Fitting a nanobody to an Aeromonas monooxygenase

An arginine on a strand of the antibiotic biosynthesis monooxygenase from Aeromonas stands out in a site otherwise rich in small and hydrophobic residues. It offers a binder a positive charge, a long carbon chain and a backbone open to hydrogen bonding.

The target's sequence is MSTVIVIARLVAQPGQGESLHRALQPLMEATRAEPGCLAYDLHQERDNPDAWMLFERWESDAALAAHNQAPHLAHFATTFGATLVERDVRYYHPLSR

The starting nanobody is DVQLVESGGGLVNPGGSLRLSCAASGRTTSRSAMGWFRQAPGKEREFVVAILWDGDTYDAVSLEGRFTISRDNAKNTVYLQINSLRPEDTAVYYCASLVWEDEDEDDLLGFTFYWGQGTLVTVSS

Predicted complex (target, then binder):
């Protein structure tokens, strides 16, 4: 079983960064309670207050796939997704040295 | 791609009701949401109500439950029931479809919005 790292960058329309921050709170709370969610940590970009990044760690590909179908994700996307001007999601294998 | 055609807009009196329709055509998936947004003159487009693939619905709290969505799967159509209409409900109402592609495994928030052209609702007396 191999853990998956996900980095998601979300950019709101100019001036909507605080609204995005608020919209993400219930999503983060629900996501952190999902089986297989090992981390779900939000970061604000230092030079762009409308740009936010989620660092995620999932126990397996199956846990991540279930998350992608979670109602709280759909709720966030449906209510706030039209306000996002950028969405970039990348997947990583954790490596040890 | 998804094509969306709204209908049912018009002029109504305060306190009245109106039912808007949105017929969808094109590619459909088991993972899609449909909903309604509106844009009043000089304002940003705002969320009104949506229905998910499993039938669950949710609405904007500020609208006090006056807006209800329903779906007819046989016609691939969603409806917006607007009750107790007020002058501030005057807006162009847009149907939207939010689609997650099942074979797209490299995007955690992989959704695409499809928009209708809008239908005008005017509330006056």
């Amino acid at each position: 079983m191999s853990t998956v790292i996900v980095i998601a960058r979300l950019v709101a329309q100019p001036g909507q960064g605080e609204s995005l921050h608020r919209a993400l709170q219930p999503l983060m709370e629900a996501t952190r309670a999902e089986p297989g969610c090992l981390a779900y940590d939000l970061h604000q970009e230092r030079d762009n207050p409308d740009a936010w990044m989620l660092f995620e760690r999932w126990e397996s590909d199956a846990a991540l796939a279930a998350h992608n179908q979670a109602p709280h994700l759909a709720h966030f996307a449906t209510t706030f997704g039209a306000t996002l001007v950028e969405r970039d999601v990348r997947y990583y294998h954790p490596l040890s040295r | 791609d998804v094509q969306l055609v709204e209908s049912g807009g018009g002029l109504v009196n305060p306190g009245g009701s109106l039912r808007l329709s949105c017929a969808a055509s094109g590619r459909t998936t088991s993972r899609s949401a449909m909903g309604w947004f509106r844009q009043a003159p000089g304002k940003e487009r705002e969320f009104v109500v949506a229905i998910l693939w499993d039938g669950d619905t949710y609405d904007a709290v500020s609208l006090e439950g006056r807006f209800t969505i329903s779906r007819d799967n046989a016609k691939n159509t969603v409806y917006l029931q607007i009750n107790s209409l007020r002058p501030e409900d005057t807006a162009v109402y847009y149907c939207a479809s939010l689609v997650w592609e099942d074979e797209d495994e490299d995007d955690l928030l992989g959704f695409t919005f499809y928009w209708g052209q809008g239908t005008l609702v005017t509330v006056s007396s």

Every structure and effect on binding here comes from computation, not experiment. Residues are numbered sequentially along each chain, not by an antibody scheme. Changes are always to the binder, and each variant is compared with the template, the best design so far.

Could you say whether A50L, F111H and F113N together favour binding? A50 in CDR2 grazes the target's T78. In CDR3, F111 meets the target's A77, G81 and R87, and F113 covers G81 and A82. No, they are predicted to be very unfavourable, and no reliable complex emerges. Polar side chains may suit this patch poorly, but any of the changes could be responsible.

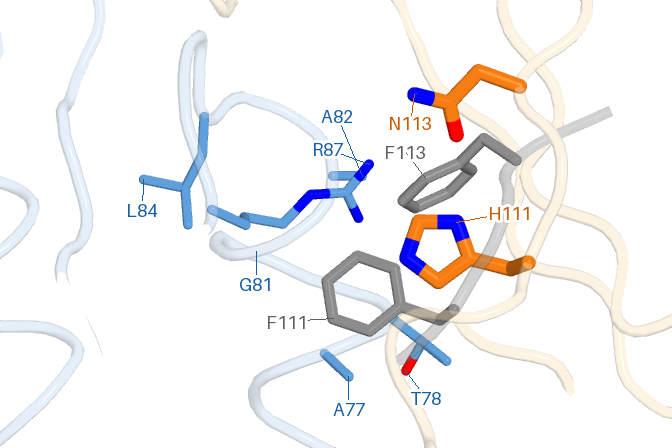
F111H and F113N beside the target's A77, G81, A82 and R87, with old side chains gray, new ones orange and target residues blue. Here and below, any dashes link polar atoms that lie close in one sampled model; the discussion ignores those that don't recur across predictions.

Is L109F a good or bad idea? This CDR3 leucine touches the target's L10 and L73 and makes a backbone hydrogen bond to R87. Neither, really: predicted binding holds steady, and the template stays. The phenylalanine keeps the bond but lies against the target's R87 and V89, apparently trading one set of contacts for another.

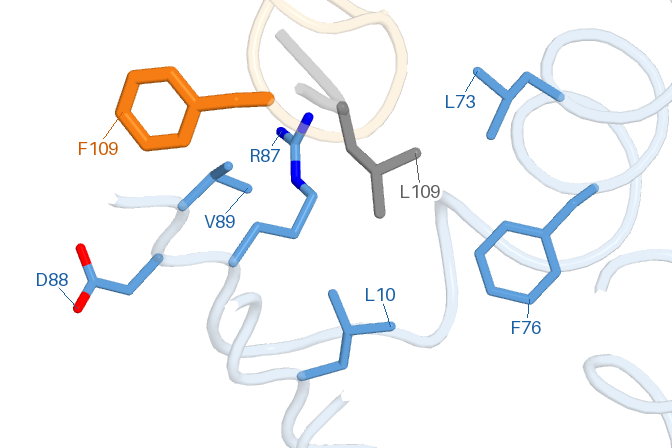
L109F among the target's L10, L73, R87 and V89.

True or false: L52F, replacing a CDR2 leucine that rests on the target's A74, would boost affinity? False; computed affinity stays about level, so leucine remains. The ring reaches the target's H75 and T78 as well as A74, a reminder that touching more residues need not improve a design.

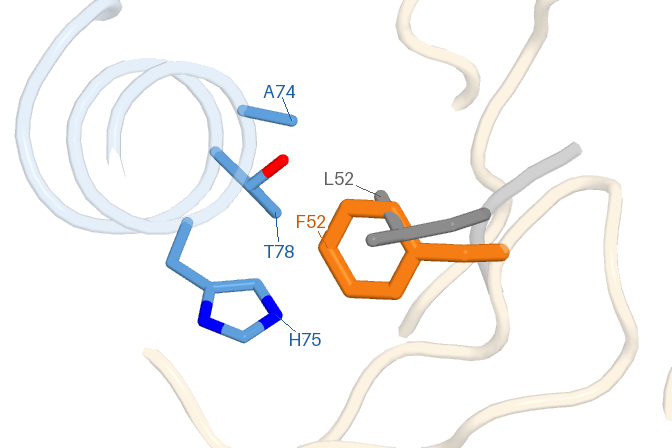
L52F beside the target's A74, H75 and T78.

Does the L108T variant hold on more tightly? L108 in CDR3 contacts the target's H67 and V89, with a backbone hydrogen bond to Y91. Seemingly not; its modelled grip loosens. Threonine gives up those contacts to hydrogen bond with the target's N68 and touch L73, which probably fails to repay the loss.

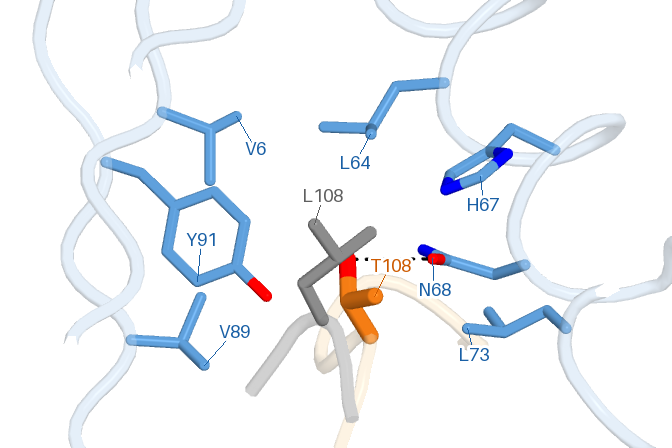
L108T near the target's H67, N68, L73, V89 and Y91.

Would you call R31A a favourable change? The arginine, in CDR1, hydrogen bonds to the backbone of the target's N68 and leans on Q69. No, the prediction is strongly unfavourable, and the binder cannot be placed with confidence. Alanine's side chain is short and cannot donate a hydrogen bond, so an anchor is probably lost.

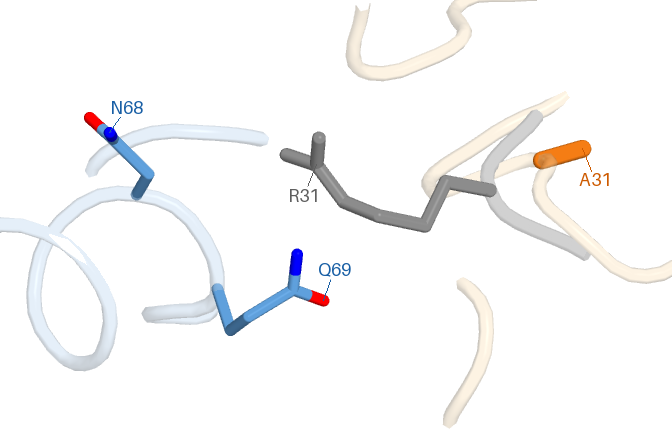
R31A beside the target's N68 and Q69.

How about Y58S, L108R and F111Y: good idea or bad? Y58 in CDR2 rests on the target's H75 and T79, L108 on its H67 and V89, and F111 on its A77, G81 and R87. Bad idea; predicted binding drops sharply, leaving no dependable structure. A lost ring, a new charge or an added hydroxyl could each disturb the packing.

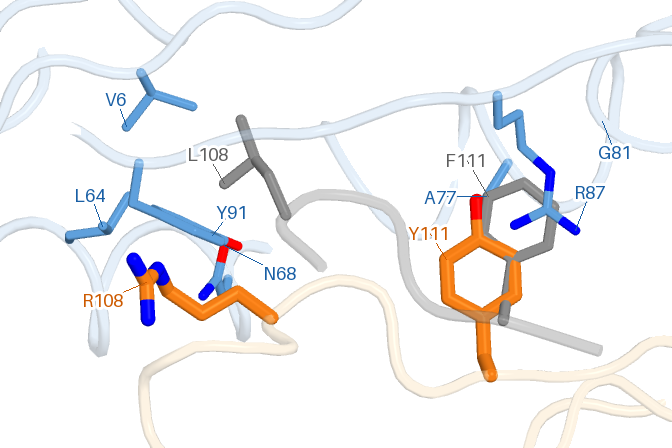
L108R and F111Y, laid onto the template's pose, near the target's N68, A77, R87 and Y91.

True or false: A50L alone, enlarging the residue that only brushes the target's T78, would raise affinity? False; expected affinity falls steeply, with no convincing arrangement of the two proteins. So faint a contact does not explain this, though leucine may crowd its neighbours. This change could by itself account for the earlier three-change variant that contains it.

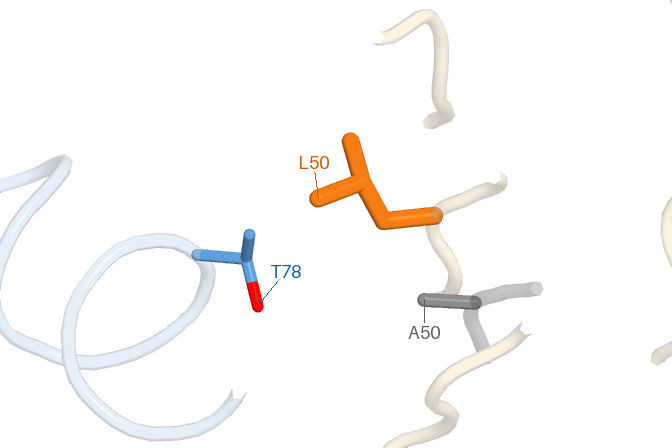
A50L beside the target's T78.

Does a variant with L108T, F111S and F113L grip more tightly? The leucine lies against the target's H67 and V89, while the phenylalanines span its A77, G81, A82 and R87. Seemingly not; the predicted grip is far looser and the placement uncertain. L108T costs less on its own, suggesting that replacing one or both rings adds to the harm.

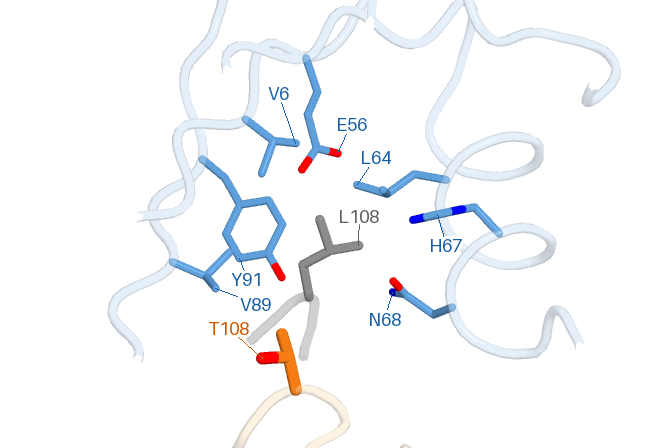
L108T, laid onto the template's pose, near the target's H67, N68, V89 and Y91.

Might R31L be favourable, putting leucine where arginine reaches the target's N68 and Q69? No, it is computed to be very unfavourable, and yields no trustworthy complex. Leucine supplies more bulk than alanine yet fares similarly, so arginine's reach, charge or hydrogen bonding probably matters more than simply filling space.

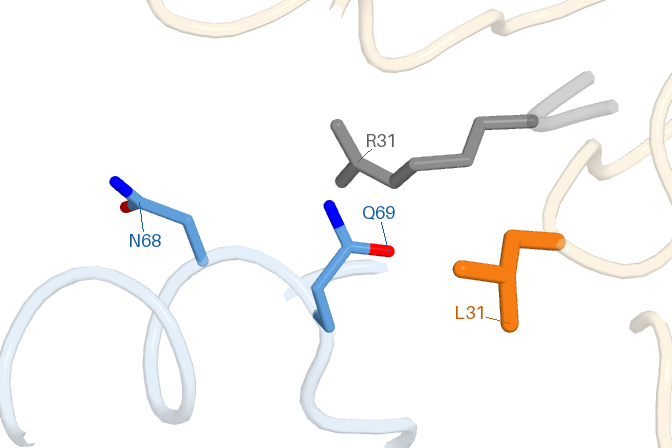
R31L beside the target's N68 and Q69.

L108F with F111V and F113G: good idea or bad? This adds a ring where leucine meets the target's H67 and V89, and removes both rings next to its G81. Bad idea; modelled binding plunges, and no clear binding mode remains. Valine and glycine may leave the flat patch uncovered, although L108F could also contribute.

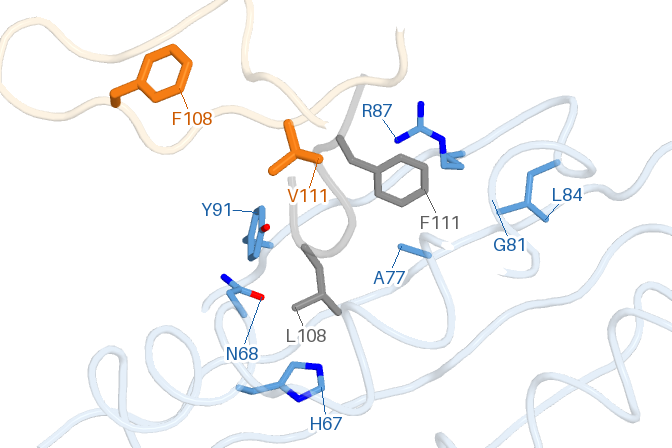
L108F and F111V, laid onto the template's pose, near the target's H67, A77, G81 and R87.

True or false: W100F, D107G and F111P, all in CDR3, would boost affinity? W100 covers the target's A74 and A77, while D107 and F111 make backbone hydrogen bonds to its Y91 and R87, respectively. False; predicted affinity goes far down, with no reliable placement. Proline lacks an amide hydrogen and restricts the backbone, making F111P a plausible but unproven culprit.

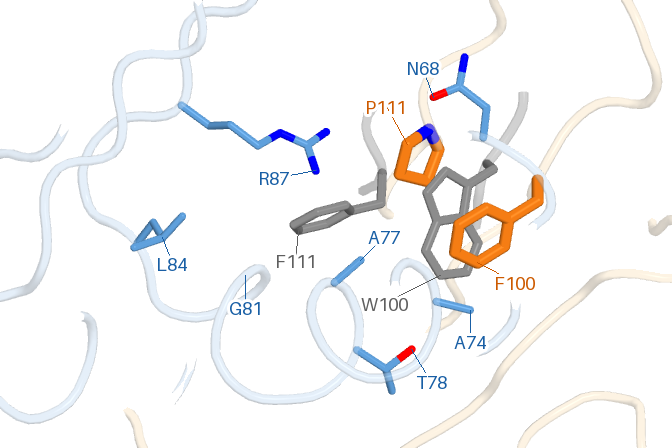
F111P and W100F near the target's A74, A77, G81 and R87.

Is the hold any tighter with L98Q? This leucine, early in CDR3, sits against the target's A77 and T78. Seemingly not; the computed hold is much weaker and the complex poorly defined. Glutamine probably brings an amide into a close, largely nonpolar contact where it cannot replace its bonds to water.

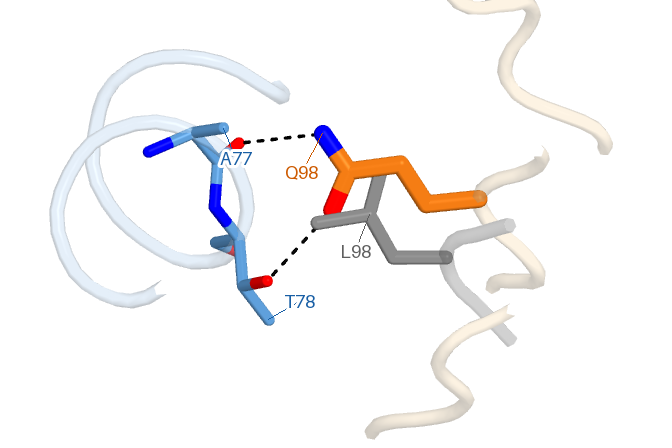
L98Q beside the target's A77 and T78.

Could you say whether L108P is favourable, given the leucine's contacts with the target's H67 and V89 and its backbone bond to Y91? Yes, the prediction is favourable, and this variant becomes the template. Proline loses those contacts and settles against the target's N68 and L73. Threonine finds the same partners and does worse, so the benefit may come from proline stiffening the loop in a useful shape.

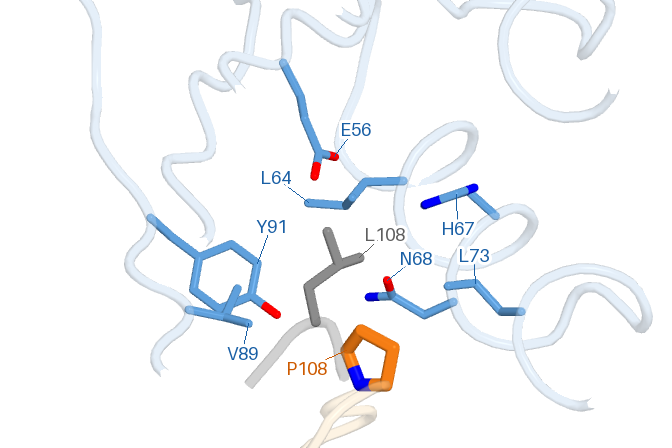
L108P near the target's H67, N68, L73, V89 and Y91.

Are T29S, D107G and L109F together a good or bad idea? T29 in CDR1 has no steady target contact, D107 now only skims the target's V89 and Y91, and L109 touches its L10, R87 and V89. Good idea; predicted affinity rises, and all three join the template.

F109 nestles among the target's A8, L10, L27, L73, F76, R87 and V89, and the binder's D106 gains a hydrogen bond to the backbone of V89. Since L109F is neutral in the starting design, the proline or the new glycine may help the ring enter this hydrophobic pocket, though no variant separates the effects.

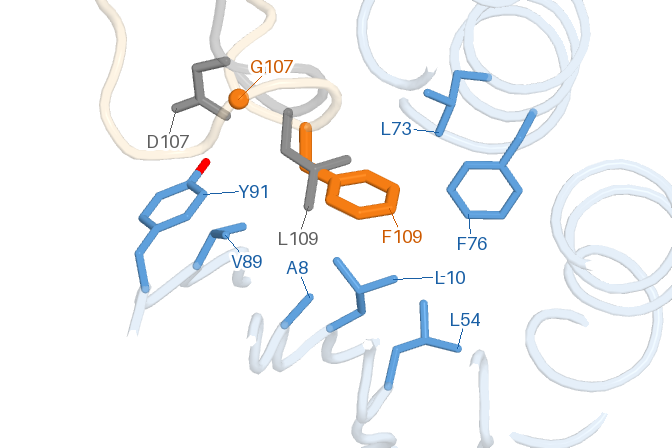
L109F and D107G with the target's A8, L10, L73, F76, V89 and Y91.

True or false: D106R would raise affinity? The CDR3 aspartate touches the target's V89 and bonds to its backbone, close to the target's similarly charged D88. True, computed affinity goes up, and the change is kept. Arginine loses the bond and lies along the target's R87 and V89. Relief from repulsion by D88 may help, but the new side chain has a like charge nearby too, in R87, so charge alone is an incomplete explanation.

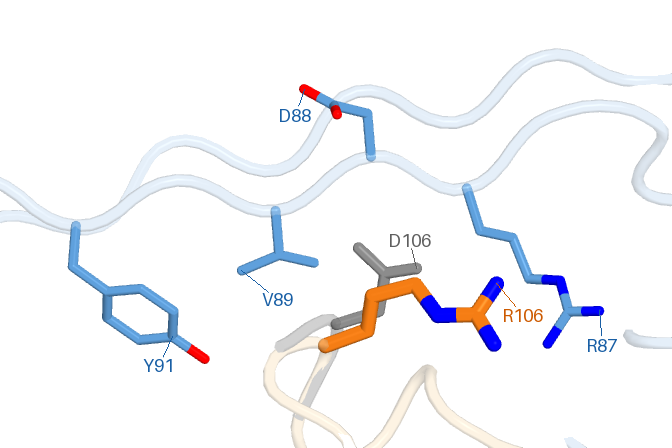
D106R beside the target's R87, D88, V89 and Y91.

Does the variant with R31K, G110N and F113Y hold on more tightly? R31 hydrogen bonds to the target's N68 and Q69, G110 in CDR3 grazes its R87, and F113 covers its G81 and A82. Seemingly not; the modelled grip loosens greatly, and the template stays. Lysine keeps the N68 bond but loses Q69, while tyrosine adds bonds to the target's backbone at A77 and T78. Losing Q69, burying a hydroxyl or giving up glycine's flexibility might outweigh those gains.

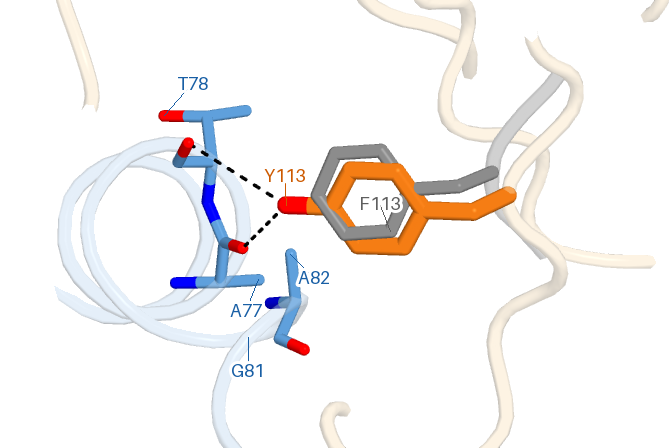
F113Y beside the target's A77, T78, G81 and A82.

Would you judge L52F, L98V and W100M favourable? L52 touches the target's A74, L98 its A77 and T78, and W100 its A74 and A77. Yes, they are predicted to be favourable, and all enter the template. F52 spreads over the target's A74, H75 and T78, V98 keeps only T78, and M100 keeps both alanines. The binder's F113 also reaches A77, and its G107 gains a backbone bond to the target's Y91. L52F alone is neutral in the starting design, so the gain may reflect joint repacking along the helix.

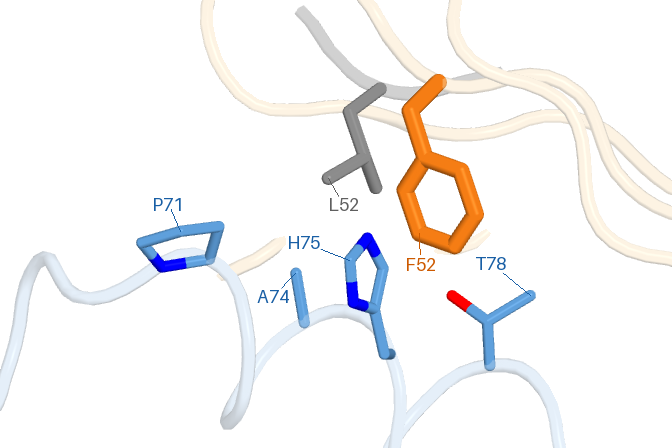
L52F with the target's P71, A74, H75 and T78.

R31F, G107H and F109E: good idea or bad? R31 bonds to the target's N68 and Q69, G107 bonds to its Y91, and F109 fills the pocket. Bad idea; expected binding drops steeply, with no credible complex. Burying glutamate among hydrophobic residues is probably costly, as is losing the arginine, but their shares are unknown.

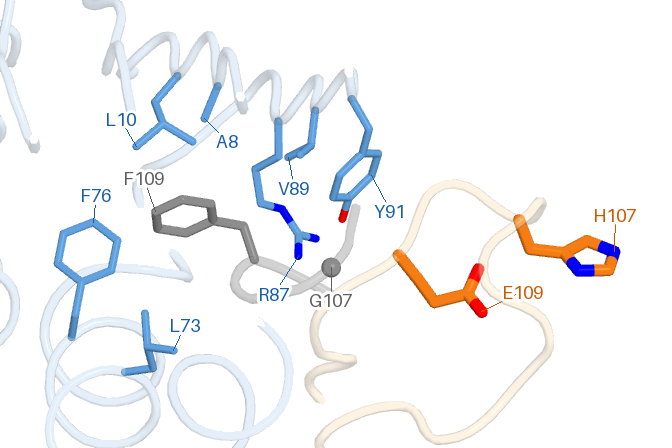
F109E and G107H, laid onto the template's pose, near the target's L10, F76, V89 and Y91.

The best design carries T29S, L52F, L98V, W100M, D106R, D107G, L108P and L109F. It has a confidently modelled interface and is predicted to bind far better than the start. Its sequence is DVQLVESGGGLVNPGGSLRLSCAASGRTSSRSAMGWFRQAPGKEREFVVAIFWDGDTYDAVSLEGRFTISRDNAKNTVYLQINSLRPEDTAVYYCASVVMEDEDERGPFGFTFYWGQGTLVTVSS

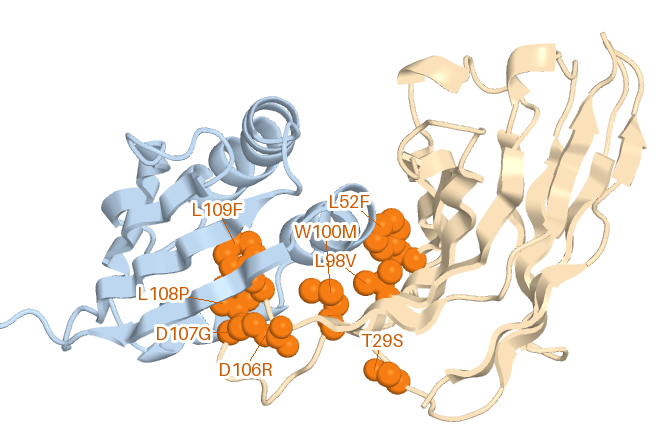
The whole final complex, with the target pale blue, the binder pale orange and side chains that differ from the start as orange spheres.

Against this target, the predictions favour a CDR3 that sets a phenylalanine at binder position 109 into the pocket lined by the target's A8, L10, L27, L54, F76 and V89. Proline at 108 and arginine at 106 each help, while glycine at 107 is supported only in combination. Backbone hydrogen bonds tie this loop to the target's R87 and Y91.

Along the target's helical stretch from A74 to A82, they favour hydrophobic cover: phenylalanines at binder positions 52, 111 and 113, valine at 98 and methionine at 100, beside the unchanged W53 and framework residues F47 and W115. They also favour arginine at binder position 31, bonding to the target's N68 and Q69.

The predictions argue against replacing that arginine, enlarging A50 to leucine, or putting glutamine at 98 or threonine at 108. Every variant that alters F111 or F113, or puts a charge at 109, also fares far worse, although each carries other changes that may share the blame.